# Mutating a nanobody against a Kaistia phage tail assembly chaperone

The surface this nanobody covers is a largely helical face of a phage tail assembly chaperone from Kaistia, together with the target's N-terminal stretch. All structures and changes in binding described here are computed, not measured.

Target, possibly one domain of the protein: MATREDPDEATRFVWDAFWCLTTDRPVGFATGPIPWTAIDRFAIRHRLDDADSFERFHALIRAMDSTYLDHLEREREKARKDQPHNGNA

Starting binder: QVQLVESGGGLVQAGGSLRLSCAASGSIDFIFSMGWYRQAPGKQRELVAVIYAEIVTEYADSVEGRSTISSDNAKNTVYLQLSSLKPEDTAVYYCNASVFDFGRPQILESYWGQGTQVTVSS

In silico complex, binder last:
């Protein structure tokens, strides 16, 4: 039987960073990726400013962002398939 | 509600290998991370390995070079391959998953399995 608890500090930090950064992504007909400059600025602010720390942080945020955007696209595809006609005319 | 079921633990001789499995089930929109922690008697629970977003892995120093975490996304399952096992690896190994749903995307919930015993004999 699984037990629910709060996430550990490392997991929480990365998660909170991801959602703080989502306000900077370009938005239009499609949701764009979080910009490198936003990730860089966040990393500097949180003292992840040596090359190794930044590269690790950037890789984590990019992986999460890519997975999140893929999920949003899969949800859009499901919604289109459930409609008699796709989209607005 | 998420359930995690571990398997693959047991008794193994030093130098041997084990593959632990953890399957997640229940109402899950997105698994942010899955991983393994362990707790030996009288010690605090410690990270062994974690995989974030199905791509990025991190390992504790104590198992780096002799462990591999991987996932099978179709089955919501994570695997931990341990090799070159030592008696100090004896512990209860717990699966952990951090998840969210897209109705409440800012809420991250963490779940733990009940654990599987790994015992490494000399």

Numbering runs sequentially along each chain, with no antibody scheme. Initially, the binder's CDR1 and CDR2 loops lie against target residues including Thr11, Leu60 and Thr67, while CDR3 runs from His71 past Trp19 and Trp15 to the target's N-terminus. Each design is made from the incumbent, the best so far, and compared with it.

## Design 1: F100V, E109D, S110N

The predicted effect of these CDR3 mutations on binding is neutral. Val100 rests on the target's Trp15 as phenylalanine does, and the shorter Asp109 preserves the salt bridge to target Arg4. Asn110 adds hydrogen bonds to the backbone of target Glu5 and Asp6, with no net benefit. The starting binder remains the incumbent.

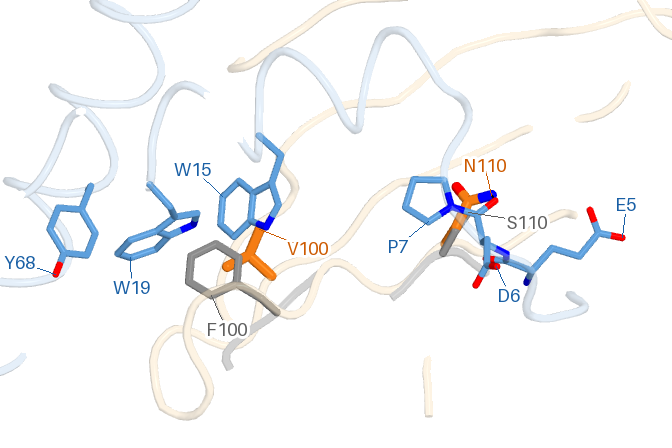
S110N and F100V near target Glu5, Asp6, Pro7 and Trp15, with old side chains gray, new ones orange and target residues blue. In every panel, a dashed line is a polar contact in that particular model; the discussion ignores those that don't recur across predictions.

## Design 2: S110N

Incorporating S110N alone is not expected to alter affinity. The binder's Ser110 pairs backbones with target Glu5 and touches Pro7, whereas asparagine here only grazes Asp6 and Asp8. Binder Trp112 also loses its backbone bond to target Thr3, suggesting that these N-terminal contacts are expendable. The incumbent stays.

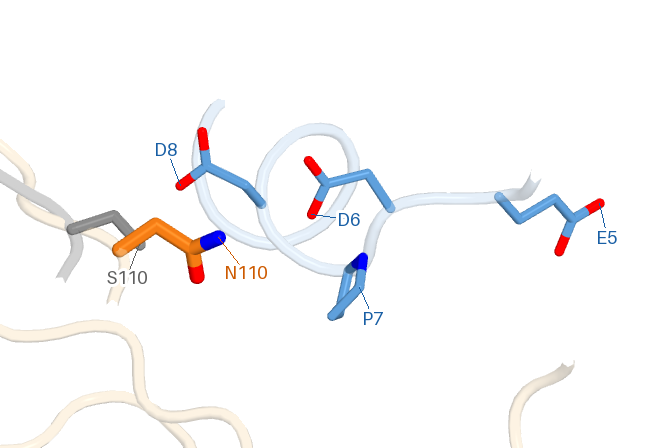
S110N beside target Glu5, Asp6, Pro7 and Asp8.

## Design 3: S98H, F100V, I107T

Together, these CDR3 mutations have a strongly favorable effect on predicted binding. Ser98 hardly reaches the target's Pro7 and Thr11, while the larger histidine settles against both and hydrogen-bonds to the Asp8 backbone. Val100 stays on target Trp15, and Thr107 brushes it where isoleucine has no lasting contact. Binder Phe102 gains target Trp19 and a backbone hydrogen bond to His71.

Filling the space at 98 is a plausible contributor, but no mutation here is tested alone. All three pass into the new incumbent.

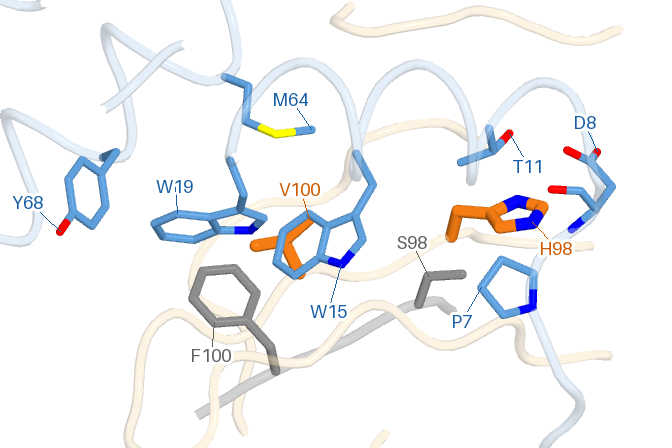
S98H and F100V with target Pro7, Asp8, Thr11 and Trp15.

## Design 4: F32W

Judged against the incumbent, the F32W variant's modelled hold on the target is far looser. In CDR1, tryptophan meets the same target residues as phenylalanine: Thr11, Val14, Leu60 and Met64. However, the binder's His98 and Phe102 lose their hydrogen bonds. The larger ring may overfill this mostly hydrophobic site and disturb CDR3. Phe32 is retained.

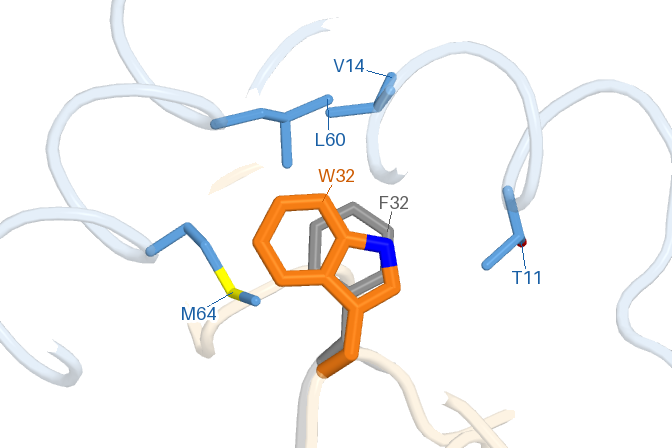
F32W among target Thr11, Val14, Leu60 and Met64.

## Design 5: Q106W

Introducing Q106W into CDR3 keeps the binder's predicted affinity about level. Glutamine lies on the target's Trp15 and Trp19, and tryptophan extends this to Met64, Tyr68 and His71. Meanwhile, binder Phe102 loses Trp19, Tyr68 and its bond to His71. The two rings appear to compete for one patch, so the incumbent stands.

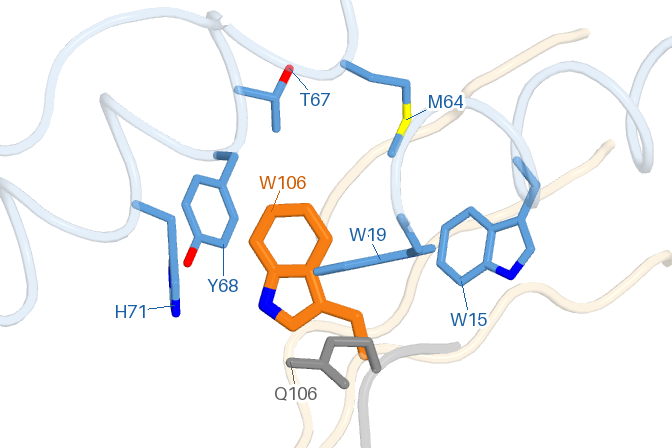
Q106W with target Trp15, Trp19, Met64, Tyr68 and His71.

## Design 6: E58L

As for E58L in CDR2, the binder is predicted to bind worse. Glutamate forms a salt bridge with the target's Arg56, whereas leucine finds no stable partner. Losing the charge pair is the likely cost, although hydrogen bonds from binder His98 and Phe102 also disappear. Glu58 stays.

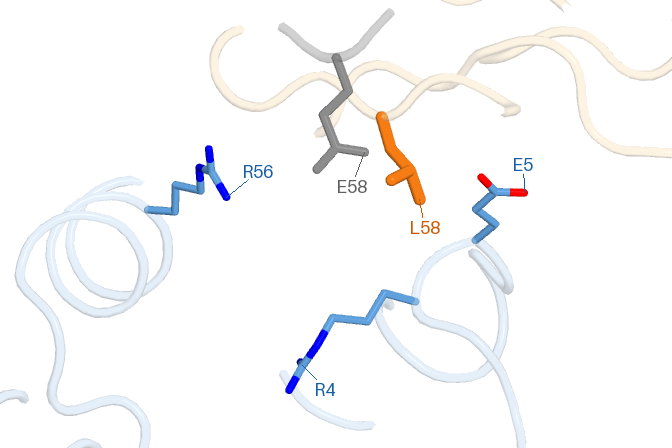
E58L with target Arg4, Glu5 and Arg56.

## Design 7: D101L, E109D, S110D

The computed effect of this CDR3 combination on binding is neutral. Position 101 stays off the target as either residue. Asp109 gives up glutamate's salt bridge to target Arg4, and Asp110 trades serine's backbone bond with Glu5 for a spot near the like-charged Asp8. The binder shifts, and its Asp29 and Phe30 gain contacts with target His71 and Trp15, respectively, perhaps offsetting the losses. None of the mutations is kept.

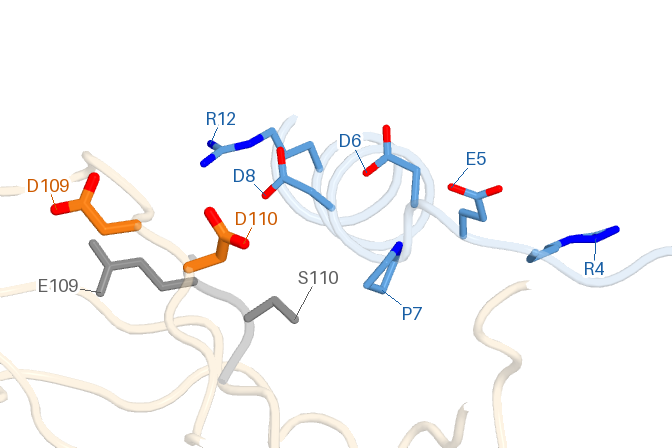
S110D and E109D near target Arg4, Glu5, Asp8 and Arg12.

## Design 8: L108A

Incorporating L108A is predicted to reduce affinity. This CDR3 leucine spans the target's Pro7, Thr11 and Trp15, while alanine only skims Trp15. The binder repositions and loses hydrogen bonds from His98 and Phe102. A methyl group seems too small to support the loop here, and Leu108 remains.

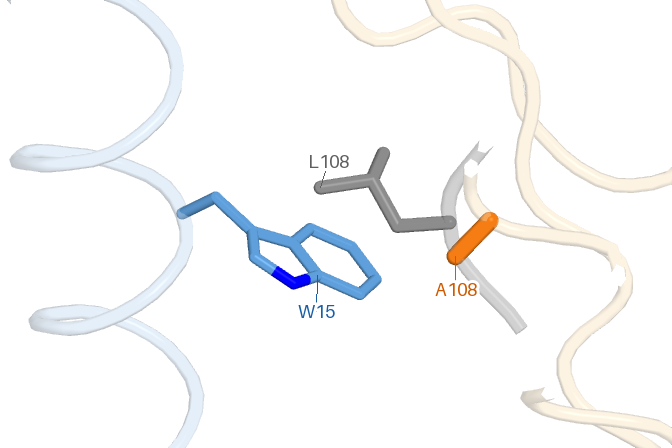
L108A beside target Trp15, with the old binder laid onto the new pose.

## Design 9: F102L

F102L comes out as unfavorable for modelled binding. The CDR3 phenylalanine contacts the target's Trp15, Trp19, Thr67, Tyr68 and His71. Leucine loses Trp19, Thr67 and the backbone bond to His71, and new contacts from binder Pro105 do not compensate. A broad, flat ring probably suits this aromatic cluster better. The incumbent is unchanged.

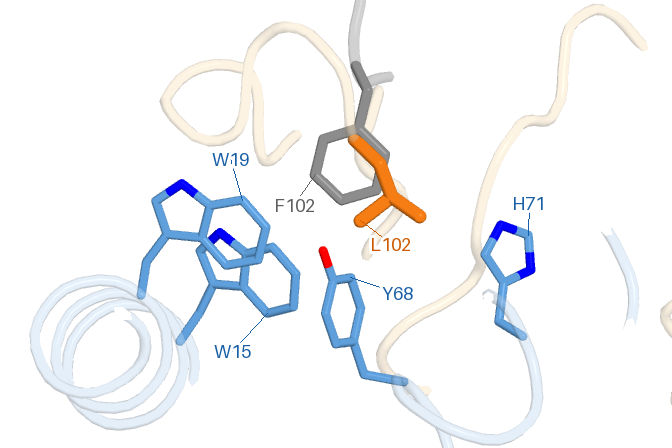
F102L with target Trp15, Trp19, Tyr68 and His71, the old binder laid onto the new pose.

## Design 10: S110P

Relative to the incumbent, the S110P variant has a looser predicted grip. Proline lacks an amide hydrogen, serine's backbone bond to target Glu5 disappears, and the binder shifts. Since asparagine and aspartate variants lose that bond at no overall cost, proline's constraint on the CDR3 backbone is a likelier explanation. Ser110 stays.

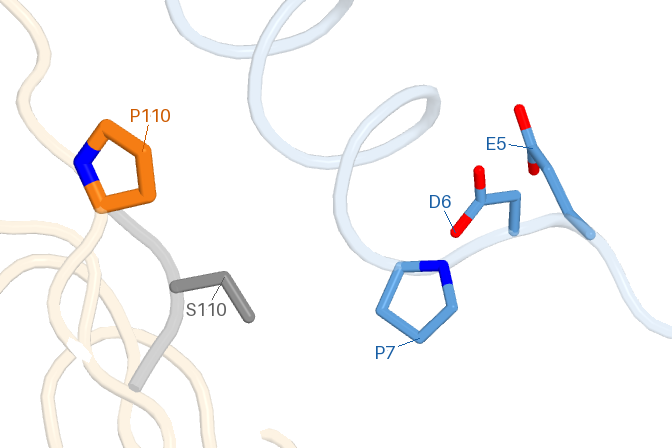
S110P near target Glu5, Asp6 and Pro7.

## Design 11: L108W

Introducing L108W lowers the binder's computed affinity. Tryptophan keeps the target's Trp15 and reaches Arg12, but abandons leucine's contacts with Pro7 and Thr11 as the binder moves. With alanine also predicted to be weaker, the site appears to prefer a medium-sized hydrophobic side chain. Leu108 is kept.

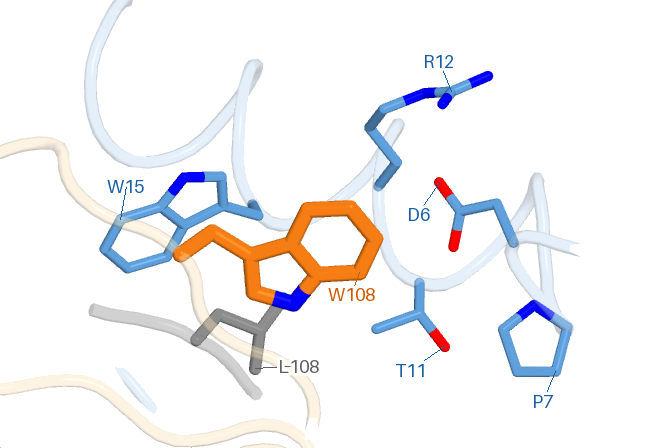
L108W with target Pro7, Thr11, Arg12 and Trp15.

## Design 12: V56L

With V56L in CDR2, the binder ends up binding better in the prediction. Valine touches only the target's Leu60, while leucine also reaches target Arg56. The extra carbon plausibly lets it lie along the nonpolar stem of the arginine, and no contact is lost elsewhere. This design becomes the incumbent.

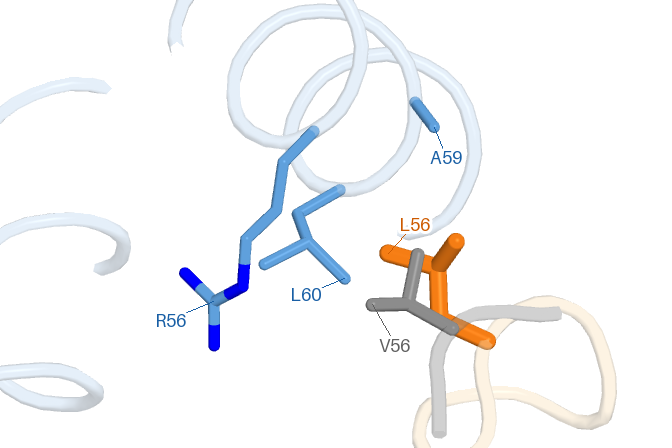
V56L against target Arg56, Ala59 and Leu60.

## Design 13: H98Q

The effect of H98Q on predicted binding is neutral. Glutamine preserves histidine's hydrogen bond to the target's Asp8 backbone and adds bonds to Asp8 and Thr11, but loses Pro7. Binder Asp29 also loses its salt bridge to target Arg74. Either polar side chain seems long enough for this CDR3 site, and His98 stays.

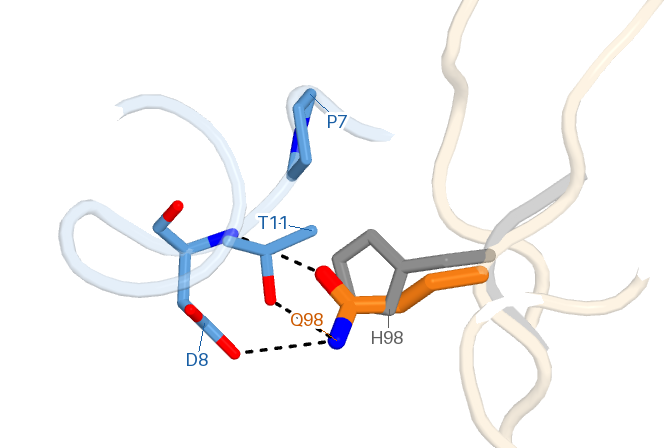
H98Q with target Pro7, Asp8 and Thr11.

## Design 14: Q106P

Incorporating Q106P is expected to boost affinity. Proline contacts the target's Trp15 and Trp19 just as glutamine does, so the contacts alone do not explain the gain. Its compact ring may steady CDR3 and sit well on the tryptophans without displacing binder Phe102, as Trp106 appears to do. Q106P joins the incumbent.

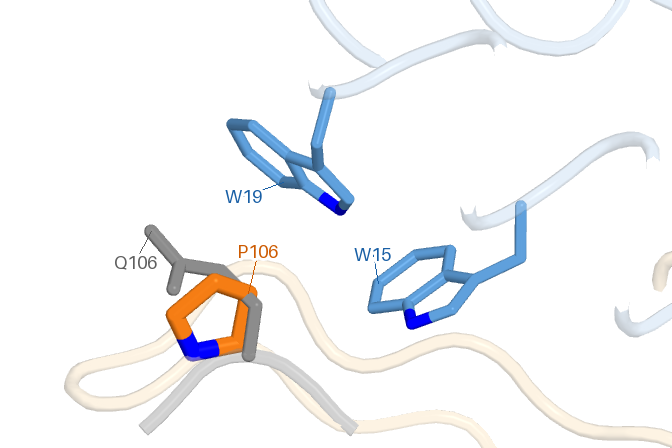
Q106P against target Trp15 and Trp19.

## Design 15: F30L

F30L proves strongly unfavorable for computed binding. In CDR1, leucine keeps phenylalanine's contact with the target's Thr67 and adds His71, but the binder shifts. Its Phe32 leaves target Leu60, and its framework residues Tyr37 and Leu47 leave Pro7. The ring at 30 may therefore help seat the whole nanobody, and it is retained.

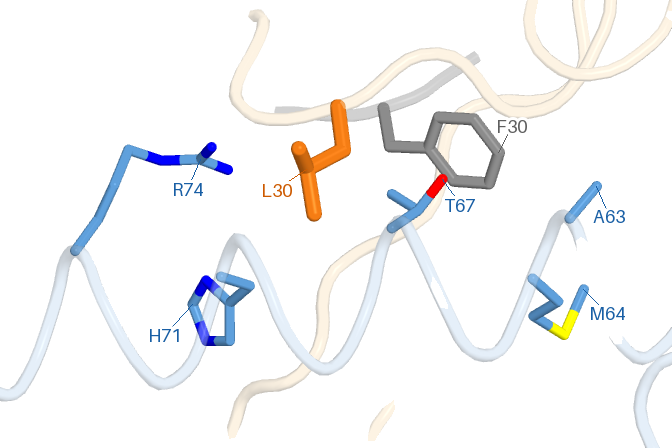
F30L with target Ala63, Met64, Thr67 and His71.

## Design 16: F32Y, Y52P, F102L

Against the incumbent, this variant's predicted hold is much looser. Tyr32 hydrogen-bonds to the target's Leu60 backbone but loses Val14. Pro52 in CDR2 surrenders tyrosine's contacts with target Pro7 and Leu60, and Leu102 loses Trp15, Phe18 and Thr67. The binder moves, drawing its framework off Pro7.

F102L alone is already unfavorable in an earlier incumbent, but the share of each mutation here is unknown. None is carried forward.

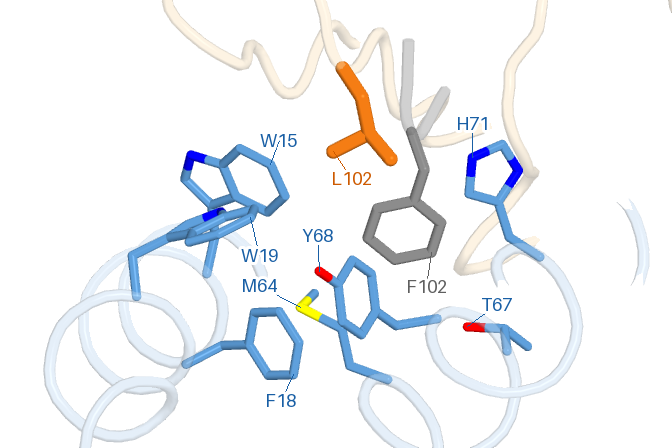
F102L among target Trp15, Phe18, Trp19, Thr67, Tyr68 and His71.

## Design 17: L56T

Introducing L56T into CDR2 lowers the modelled affinity. Threonine still touches the target's Arg56 but no longer its Leu60, and binder Phe102 loses target Trp15. Leucine outperforms both valine and threonine in the predictions, probably because it is long enough to cover Arg56 and Leu60 together. The incumbent keeps it.

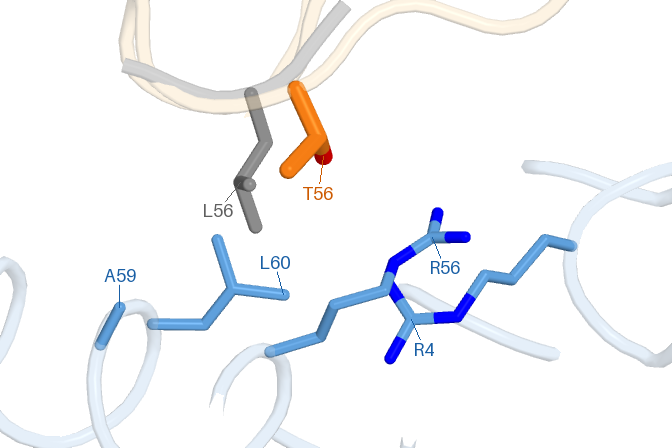
L56T near target Arg56, Ala59 and Leu60.

## Design 18: D29S, I55P, L56I

As for this combination, the binder is expected to bind worse. Ser29 in CDR1 cannot maintain aspartate's salt bridge to the target's Arg74. In CDR2, Pro55 loses isoleucine's contact with target Ala59, while Ile56 keeps Leu60 and exchanges Arg56 for Ala59. Any of these changes could contribute, and the incumbent stays.

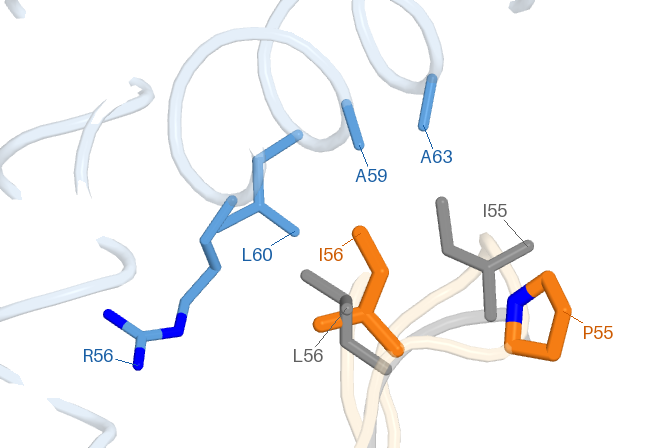
L56I and I55P with target Arg56, Ala59, Leu60 and Ala63.

## Design 19: S33Y

The predicted effect of S33Y on binding is negative. This CDR1 serine only brushes the target's Thr11. Tyrosine reaches target Pro7, but binder Val50 and Tyr52 both lose their contacts with it. The added ring seems to crowd neighbors already covering that spot, so Ser33 remains.

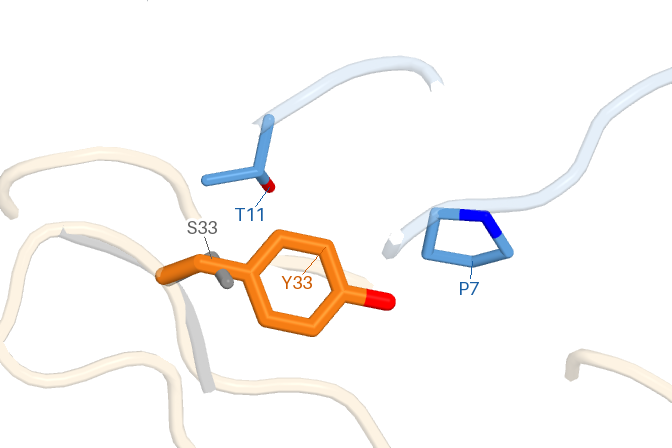
S33Y beside target Pro7 and Thr11.

## The resulting binder

The best overall is Design 14, carrying V56L, S98H, F100V, Q106P and I107T. Its predicted binding is far better than the starting binder's, and its interface is modelled with confidence.

Final binder: QVQLVESGGGLVQAGGSLRLSCAASGSIDFIFSMGWYRQAPGKQRELVAVIYAEILTEYADSVEGRSTISSDNAKNTVYLQLSSLKPEDTAVYYCNAHVVDFGRPPTLESYWGQGTQVTVSS

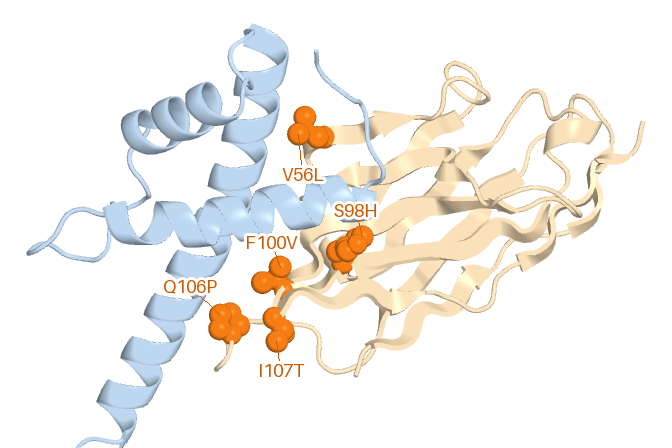
The final complex, with the target pale blue, the binder pale orange and side chains that differ from the start as orange spheres.

## What this target wants from a binder

The predictions favor close-fitting hydrophobic coverage of the target's helices. Its aromatic patch of Trp15, Phe18, Trp19, Tyr68 and His71 suits phenylalanine at binder position 102, with proline at 106 and valine at 100 alongside. Binder positions 30 and 32 also favor phenylalanine, the first on target Thr67 and the second among Thr11, Val14, Leu60 and Met64. Leucine is preferred at binder 56, spanning target Arg56 and Leu60, and at 108, beside target Thr11 and Trp15. Binder Tyr37, Leu47, Val50 and Tyr52 surround the target's Pro7.

Among polar contacts, the predictions favor histidine or glutamine at binder 98, hydrogen-bonding to target Asp8, and glutamate at 58, paired with target Arg56. Binder Asp29 pairs with target Arg74, though its contribution is not isolated. Contacts from binder 109 and 110 to the target's N-terminus appear more dispensable.

The changes to avoid, by these predictions, are leucine at binder 30, 58 or 102, bulkier side chains at 32, 33 or 108, smaller ones at 56 or 108, and proline at 110. A new contact appears to offer little when it displaces a neighbor already on the target.